This notebook follows a nanobody (VHH) aimed at a bacterial acetyltransferase of the GNAT family, enzymes that move an acetyl group from acetyl-CoA onto an acceptor molecule. The target sequence may be one domain of a longer protein. Structures, contacts and binding effects were all computed; none was measured, so every result below is a model's prediction.

Target sequence: MFPVIRIAIESDFDGILDLQSRNLYSKLSISELENGFVMTPFTPDLLMKLLLQSGVFVAEDAGHIVGYLLAGDWEFFSQWEIFELMISRLPNLKFEDREITLDRSFQYGPICIDRASRGSGIFPQLFDLMRSSFAPKFPVGVTFINKLNSRSFAAHTRKLDLKVVDEFEFNGNSFYTLAFLTAN

Starting binder sequence: DVQLVESGGGLVQAGGSLRLSCAASGFTFSDYHMYWGRQAPGKGREWVSGINQDGSDTAYASSVKGRFTISRDNAKNTLYLQMNNLKPEDTALYYCVKPYPYTGGKGYPNYWLFYWGQGTQVTVSS

Backbone model:
């Protein structure tokens, strides 16, 4: 079975929200949490704001959403304090001889893949669709990963070749900031 | 204000035992998964063990499984870690850890944020 990787439409929201709810940290066993989880769920209103900038991507298998990836501009993400901190740090960062600025970069994340569909190639396919979709406007994408999340770090640095461009602290937590080029 | 106050650390010889406690306040303790984490000298922080809201589900890092036991007493708002057969590589600052899914009404979706206590030092001599 080959999942379809595509830009989302509003009718996908129920499937996205269902997958999100099944991966809430409070719904998973303690041992399952190391494989990834949702801590604070996105709401339908937040999904709509991202959809309007073409920042919602889905993997669909036989009519079911089995993965999603969210991305958007810094204006959308600046409503949260951690992103205000990241924005304040951007002027000090460079990547591949490019400045990381608000108008030339965007934030990638979160990504959620149904547990049964992990390891099937959906992760890099969702990432590549997002990257190509944002390339016309944004030469650089940015994400961040808690240093405790070693599986996500390995997946992003080893499978997708993202590069560490910063490290920062927020509310007693330590993060890597990762960057990637949207062009091949 | 969330507070996590660890106690029970100290100096112990290899093969010995310690029991750590974490007094929690400023939130409804029984609503949250709780964790122990640690940081060895010169290393990053790492997970040690976790426990769900009612204590029916637990997990352990492979390095401590079979030697450490996490538990909680929701009536006392207290998290515990029983550490047996301690090894020099268990030497670390041990932290009580709470999930931090919301920040002042501006929730933080889908990212790993945790509140860490001040820590209690465990030193295991050979």
């Amino acid at each position: 079975m080959f999942p379809v990787i595509r830009i989302a439409i509003e009718s996908d929201f129920d499937g996205i929200l269902d997958l999100q709810s099944r991966n809430l940290y409070s719904k998973l066993s303690i041992s399952e949490l190391e494989n990834g989880f949702v801590m604070t769920p996105f709401t339908p209103d937040l999904l709509m704001k991202l959809l309007l900038q073409s920042g919602v991507f889905v993997a669909e298998d036989a009519g079911h959403i089995v993965g999603y990836l969210l991305a958007g501009d810094w204006e959308f993400f600046s409503q949260w304090e951690i992103f205000e901190l990241m924005i304040s740090r951007l002027p000090n960062l460079k990547f591949e001889d490019r400045e990381i600025t608000l108008d030339r970069s965007f934030q990638y994340g979160p990504i959620c893949i149904d547990r049964a569909s992990r390891g099937s190639g959906i992760f890099p396919q969702l990432f590549d669709l997002m990257r190509s979709s944002f390339a016309p406007k944004f030469p650089v994408g940015v994400t961040f990963i808690n240093k405790l999340n070693s599986r996500s770090f390995a997946a992003h640095t080893r499978k997708l070749d993202l590069k560490v461009v910063d490290e920062f602290e927020f509310n007693g937590n330590s993060f890597y900031t990762l960057a990637f080029l949207t062009a091949n | 204000d969330v507070q996590l106050v660890e106690s029970g650390g100290g100096l112990v010889q290899a093969g010995g035992s310690l029991r750590l406690s974490c007094a929690a306040s400023g939130f409804t303790f029984s609503d949250y998964h709780m964790y122990w984490g640690r940081q060895a000298p010169g290393k990053g922080r790492e997970w040690v063990s976790g426990i769900n809201q009612d204590g029916s589900d637990t997990a352990y890092a492979s390095s401590v499984k079979g030697r450490f036991t996490i538990s909680r007493d929701n009536a006392k708002n207290t998290l515990y870690l029983q550490m047996n057969n301690l090894k020099p590589e268990d030497t670390a600052l041990y932290y009580c850890v709470k999930p931090y899914p919301y920040t002042g009404g501006k929730g933080y979706p889908n990212y790993w944020l945790f509140y860490w206590g001040q820590g209690t030092q465990v030193t295991v001599s050979s």

Residues are numbered sequentially along each chain.

The target site was largely greasy, with some polar groups and exposed backbone among the hydrophobic side chains. A helix and the loop after it supplied Y25, S29, I30 and L33. A second stretch, F37 to F42, lay beside W80, I82, F83 and F144, and a further patch held N146, L148, F170, N173 and F175.

The starting binder covered most of this with its long CDR3. Its Y108 and P109 packed around target W80, W112 lay over target F37 and L148, and L113 and F114 reached the area of target N173. CDR1 and CDR2 sat mainly on the helix around target I30, where binder D57 made a side-chain H-bond to the backbone. This design was the first template; each variant was compared with the template of its moment.

## Variant 1: P101Y/Y111F

When P101Y/Y111F was put into the binder, predicted affinity for the target fell plainly, and the template was kept. Both positions are in CDR3. P101 had packed on target M39, and Y101 did the same. Y111 had packed on target F83 and F144, with side-chain H-bonds to target Q107 and to the backbone of target G109. F111 kept only F144. Binder F114 also lost its contact with target M39. Phenylalanine has no hydroxyl, which probably accounts for the missing H-bonds, but the pair was tested together and the fall cannot be assigned to either replacement.

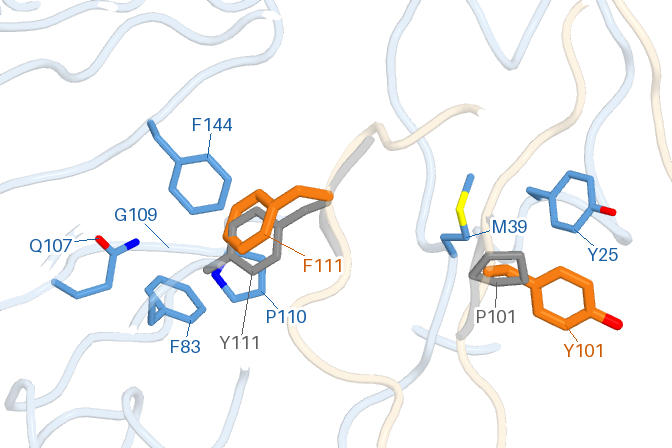
Close-up of P101Y/Y111F, old side chains gray and new ones orange, with target residues including M39, F83, Q107, G109 and F144 in blue. Only one of the repeated predictions is pictured each time, with dashes for its possible hydrogen bonds; some don't hold up in repeat predictions, and the text doesn't count them.

## Variant 2: Y35F/N110H

Here Y35F in CDR1 and N110H in CDR3 were examined together. Binding to the target was predicted to be plainly enhanced, and both replacements were carried forward into a new template. F35 packed on target L33 just as Y35 had. The larger change was at 110. N110 had packed on target P110 and paired backbone to backbone with target T40. H110 kept both contacts, packed on target V38, F42 and Y68 as well, and formed an H-bond to Y68. Nearby, binder H33 gained an H-bond to the backbone of target Y25, and P99 reached target M39. Histidine's ring is both flat and polar, which may suit a spot offering hydrophobic side chains beside a tyrosine. Still, the gain belongs to the pair.

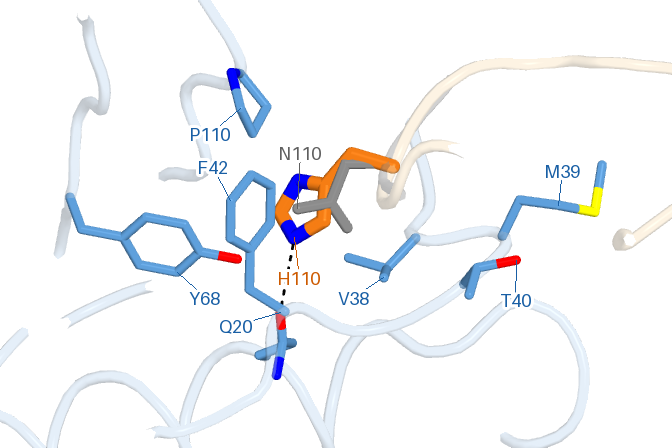
Close-up of N110H with target residues including V38, T40, F42, Y68 and P110.

## Variant 3: P109F/H110N

The P109F/H110N form of the binder was predicted to grip the target far less tightly, so the template stayed. P109, in CDR3, had packed on target P41, F42 and W80. F109 gave up P41 but spread over F42, F77, W80, F83 and F144. N110 was left with packing on target T40 alone, without the backbone pairing, the H-bond to Y68 or the packing on V38, F42, Y68 and P110. Binder A59 and Y108 each lost a contact too. The extra aromatic packing at 109 evidently did not make up for the losses in the model, though the two replacements were not separated.

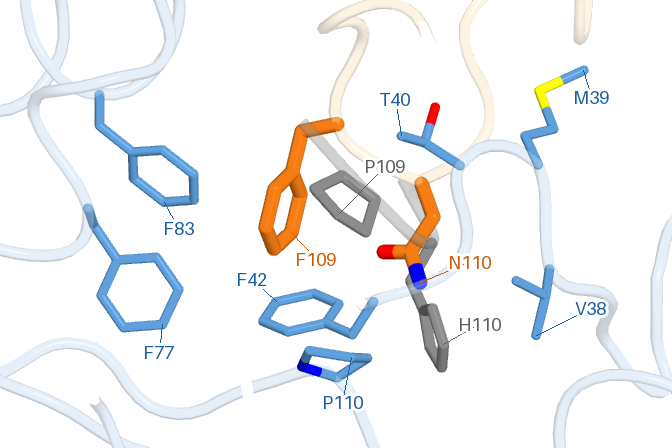
Close-up of P109F/H110N with target residues including V38, T40, F42, F77, F83 and P110.

## Variant 4: W112G/L113I

With W112G/L113I in the binder, predicted affinity for the target fell plainly; neither replacement was kept. W112 had packed on target F37, N146, L148 and N149, and its backbone made an H-bond to N146. G112 kept that H-bond and lost all the packing, as expected of a residue with no side chain. At the next position, L113 had packed on target N173, whereas I113 packed on F170. Binder P109 gained a backbone pairing with target M39, while G107 lost its H-bond to W80. The loss of the indole is the likelier cause, but the variant does not isolate it.

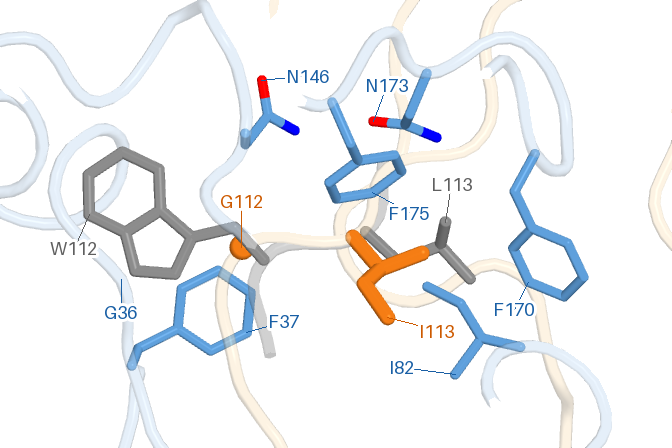
Close-up of W112G/L113I with target residues including F37, N146, F170, N173 and F175.

## Variant 5: F114Y

Here F114Y, a single CDR3 replacement, was examined. Predicted binding to the target was greatly diminished by it, and F114 remained in the template. F114 had packed on target F37, M39 and L148, with a backbone H-bond to N173. Y114 kept the H-bond and the packing on F37 and L148, but lost M39. Binder A59 also let go of target S31. These are small changes for so large a fall. One possible reason is that the added hydroxyl is poorly accommodated among hydrophobic side chains.

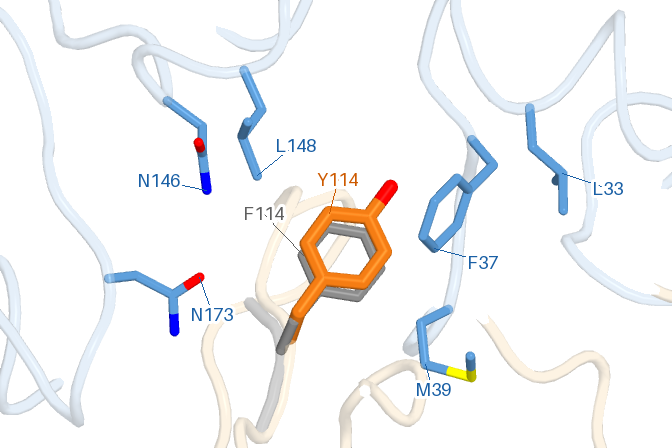
Close-up of F114Y with target residues including F37, M39, L148 and N173.

## Variant 6: W112S

The W112S form of the binder was predicted to grip the target far less tightly, and the template did not change. This replacement stood alone. S112 touched only target F37; the packing on N146, L148 and N149 was gone, and so was the backbone H-bond to N146. Binder H33 gained target L33 and L113 gained F170, while F114 lost M39. Serine is small and polar, so it probably cannot cover the surface that tryptophan had covered.

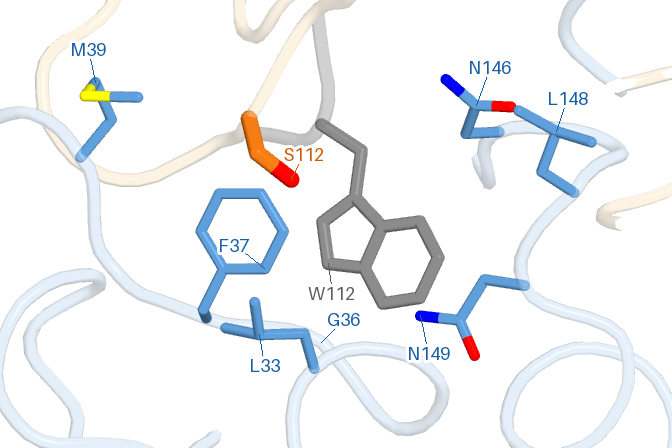
Close-up of W112S with target residues including F37, N146, L148 and N149.

## Variant 7: F35V/P109W

When F35V/P109W was put into the binder, predicted affinity for the target fell by a large margin, and the template was retained. F35 in CDR1 had packed on target L33, and P109 in CDR3 on target P41, F42 and W80. The model did not place this variant on the target with enough confidence for its new contacts to be read. The result therefore counts against the pair without showing which replacement did the harm, or how.

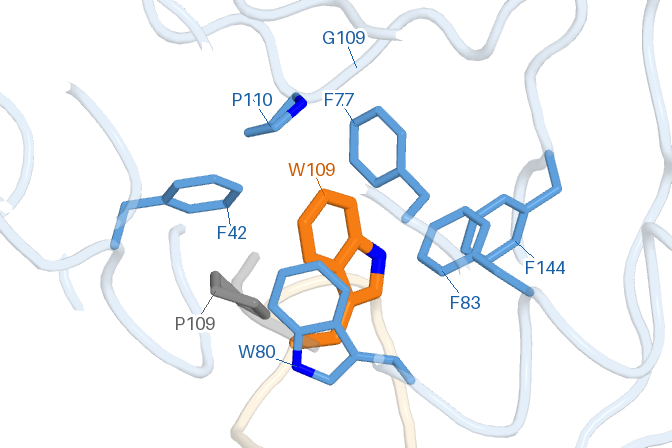
Close-up of P109W with target residues including F42, F77, W80, F83 and F144.

## Variant 8: Y32T/N52T

Here Y32T in CDR1 and N52T in CDR2 were examined. Predicted binding to the target was about unaffected by them, and they were not carried forward. Y32 had only grazed target Y25, and T32 made no lasting contact. N52 had packed on target I30, and T52 still did. Elsewhere, binder F35 added packing on I30, and Y111 gained an H-bond to the backbone of target N146. With one side chain contributing little and the other keeping its partner, a flat result is unsurprising.

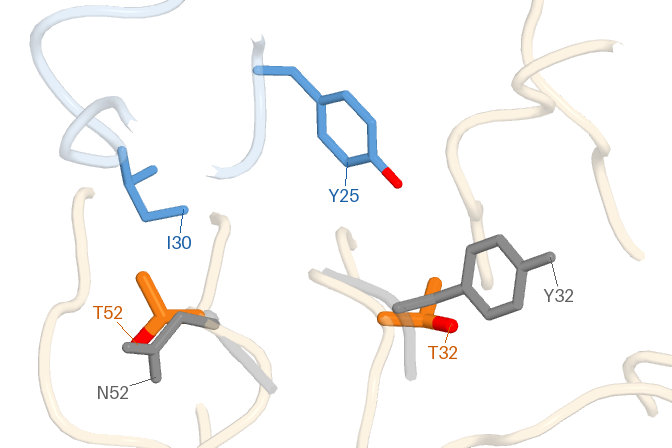
Close-up of Y32T/N52T with target residues Y25 and I30.

## Variant 9: P109G

The P109G form of the binder was predicted to grip the target less tightly, a plain loss, so P109 was kept. This variant tested the position alone. G109 lost the packing on target P41, F42 and W80, but paired by backbone with target M39 and T40. Binder Y111 also regained contact with target F83 and an H-bond to Q107, and L113 packed on F170. These gains did not offset the change in the model, probably because glycine has no side chain to lay against the hydrophobic surface.

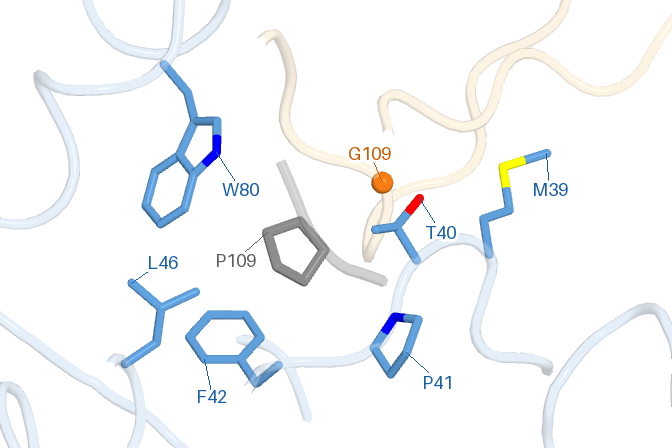
Close-up of P109G with target residues including M39, T40, P41, F42 and W80.

## Variant 10: W112M

With W112M in the binder, predicted affinity for the target fell plainly, and the template held its place. M112 kept packing on target F37 and N149 and the backbone H-bond to N146, but no longer packed on N146 or L148. Three neighbors each lost a contact: binder A59 with target S31, P109 with P41 and F114 with M39. Methionine is hydrophobic but slimmer than tryptophan and not aromatic, which may be why it covered only part of the same surface.

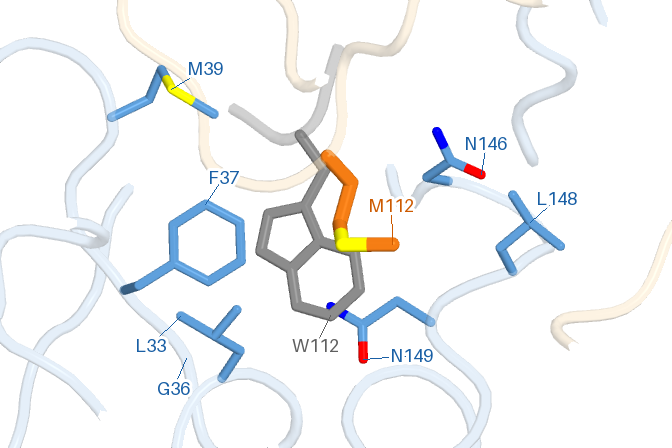
Close-up of W112M with target residues including F37, M39, N146, L148 and N149.

## Variant 11: D57F/Y111L

Here D57F in CDR2 and Y111L in CDR3 were examined together. Binding to the target was predicted to be plainly diminished, and both were dropped. D57 had packed on target S29 and I30 and made a side-chain H-bond to the backbone of I30. F57 merely brushed I30, and phenylalanine cannot replace that H-bond. L111 kept the template's packing on target I82 and F144 and added F175. Binder N52, A59 and W112 each lost a contact. The losses gathered mostly around position 57, which makes it the likelier source, but the pair was not split.

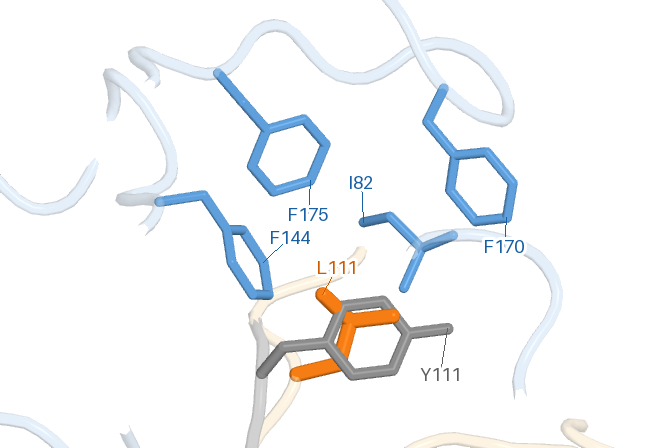
Close-up of Y111L with target residues I82, F144, F170 and F175.

## Variant 12: L113G

The L113G form of the binder was predicted to grip the target about as tightly as the template, which was left unchanged. L113 had packed on target N173 alone; G113 made only light contact with N146 and N173. Binder H33 and Y32 picked up contacts around target Y25, L28 and L33, while A59 lost S31 and F114 lost M39. The leucine had little packing to lose in this template, which may explain why its removal cost so little.

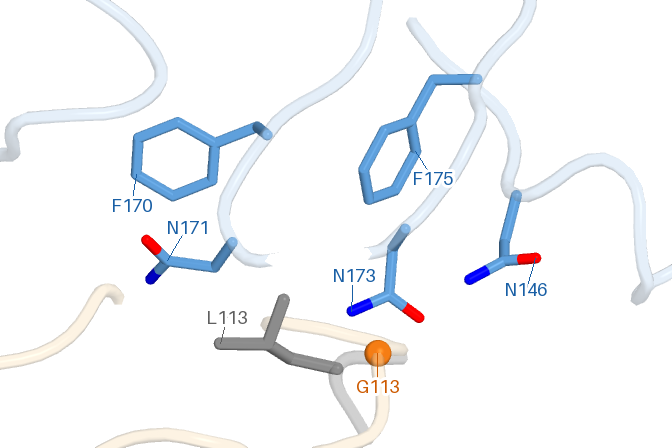
Close-up of L113G with target residues including N146, F170, N173 and F175.

## Variant 13: Y108F/P109L

When Y108F/P109L was put into the binder, predicted affinity for the target fell by a large margin, and the template stayed. Y108 had packed on target F42, F77, W80, F83 and F144, with a side-chain H-bond to the backbone of G109. F108 lost nearly all of this and only skimmed T40 and W80. L109 packed on target F42, F77, W80 and F83 and made backbone H-bonds to T40. Leucine at 109 thus took up much of the surface that Y108 had held, possibly at its expense, but the separate effects remain unknown.

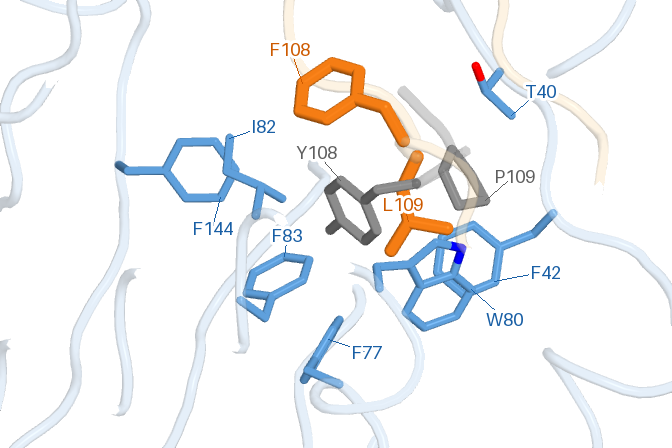
Close-up of Y108F/P109L with target residues including T40, F42, F77, W80, F83 and F144.

## Variant 14: F35S/K106N

Here F35S in CDR1 and K106N in CDR3 were examined. Predicted binding to the target was greatly diminished by the pair, and neither was adopted. F35 had packed on target L33, while K106 had just grazed target W80. As the model gave no dependable placement for this variant, its contacts offer no explanation. Serine would bring much less hydrophobic surface to L33, but that is only a plausible contributor.

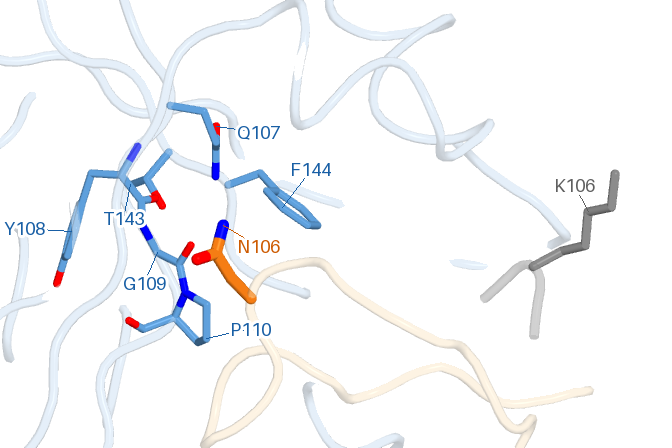
Close-up of K106N, with the variant laid onto the earlier design's pose, near target residues including Q107, G109, P110 and F144.

## Variant 15: F35Q/D57G

The F35Q/D57G form of the binder was predicted to grip the target far less tightly, and the template was kept. Q35 had no stable contact in place of F35's packing on target L33. G57 barely reached target I30, losing D57's packing on S29 and its side-chain H-bond to the I30 backbone. Binder H33 moved onto L33 and the backbone of L28, without rescuing the prediction. Both replacements removed side-chain contacts, so the blame may well be shared.

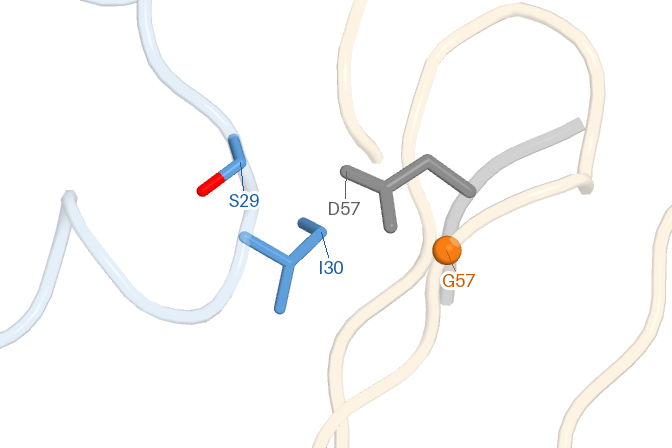
Close-up of D57G with target residues S29 and I30.

## Variant 16: Q53T

With Q53T in CDR2, predicted affinity for the target rose plainly, and the replacement was carried into the template. Q53 had only skimmed target S26, and T53 made no lasting contact with the target at all. No other contact changed noticeably, so the interface does not explain the gain.

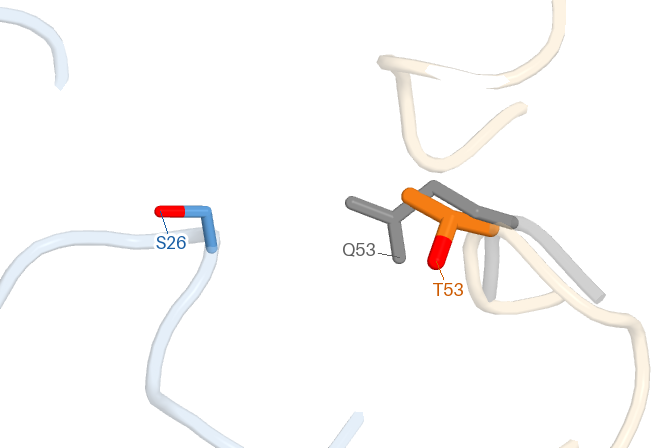
Close-up of Q53T with target residue S26.

## The final design

The best design carried Y35F, Q53T and N110H, and was predicted to bind far better than the starting binder. Its modelled interface was held with moderate confidence.

Final binder sequence: DVQLVESGGGLVQAGGSLRLSCAASGFTFSDYHMFWGRQAPGKGREWVSGINTDGSDTAYASSVKGRFTISRDNAKNTLYLQMNNLKPEDTALYYCVKPYPYTGGKGYPHYWLFYWGQGTQVTVSS

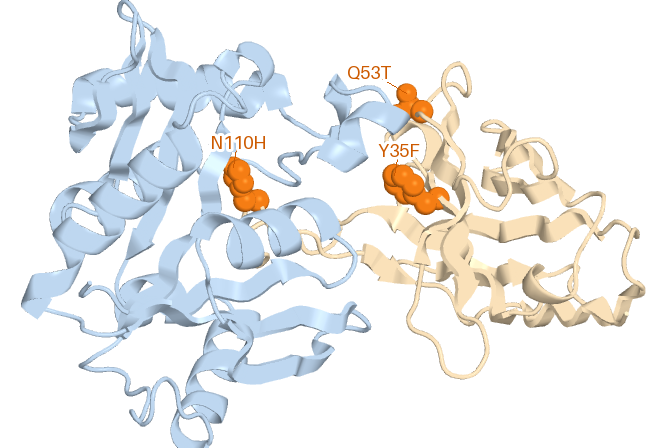
The whole final complex, target pale blue and binder pale orange, with the side chains that differ from the start shown as orange spheres.

## What this target wants from a binder

The predictions favor a CDR3 that lays hydrophobic and aromatic side chains across the target's greasy surface. The clearest case is W112, over target F37 and L148: serine and methionine each lowered predicted binding alone, and glycine did so in a pair. F114 should stay phenylalanine, since adding just a hydroxyl was predicted to be very costly. P109 is also best kept. Glycine was worse alone, and phenylalanine, tryptophan and leucine all came in losing pairs, so more bulk there is no evident improvement.

Other preferences rest on paired changes and are less certain. Histidine at 110, able to pack and to H-bond with target Y68, arrived in a winning pair, and its return to asparagine came in a losing one. An aromatic residue at 35 seems to suit target L33; valine, serine and glutamine all appeared in variants with large losses. D57 is worth keeping for its H-bond to the I30 backbone, and the tyrosines at 108 and 111 for packing combined with polar contacts.

Positions 32 and 52 tolerated threonine together, and 113 tolerated glycine, so they look freer to vary. Threonine at 53 is favored without a visible reason. Above all, the predictions advise against small or polar replacements at the hydrophobic center of CDR3, and against assuming that a larger side chain, or a longer list of contacts, means tighter binding.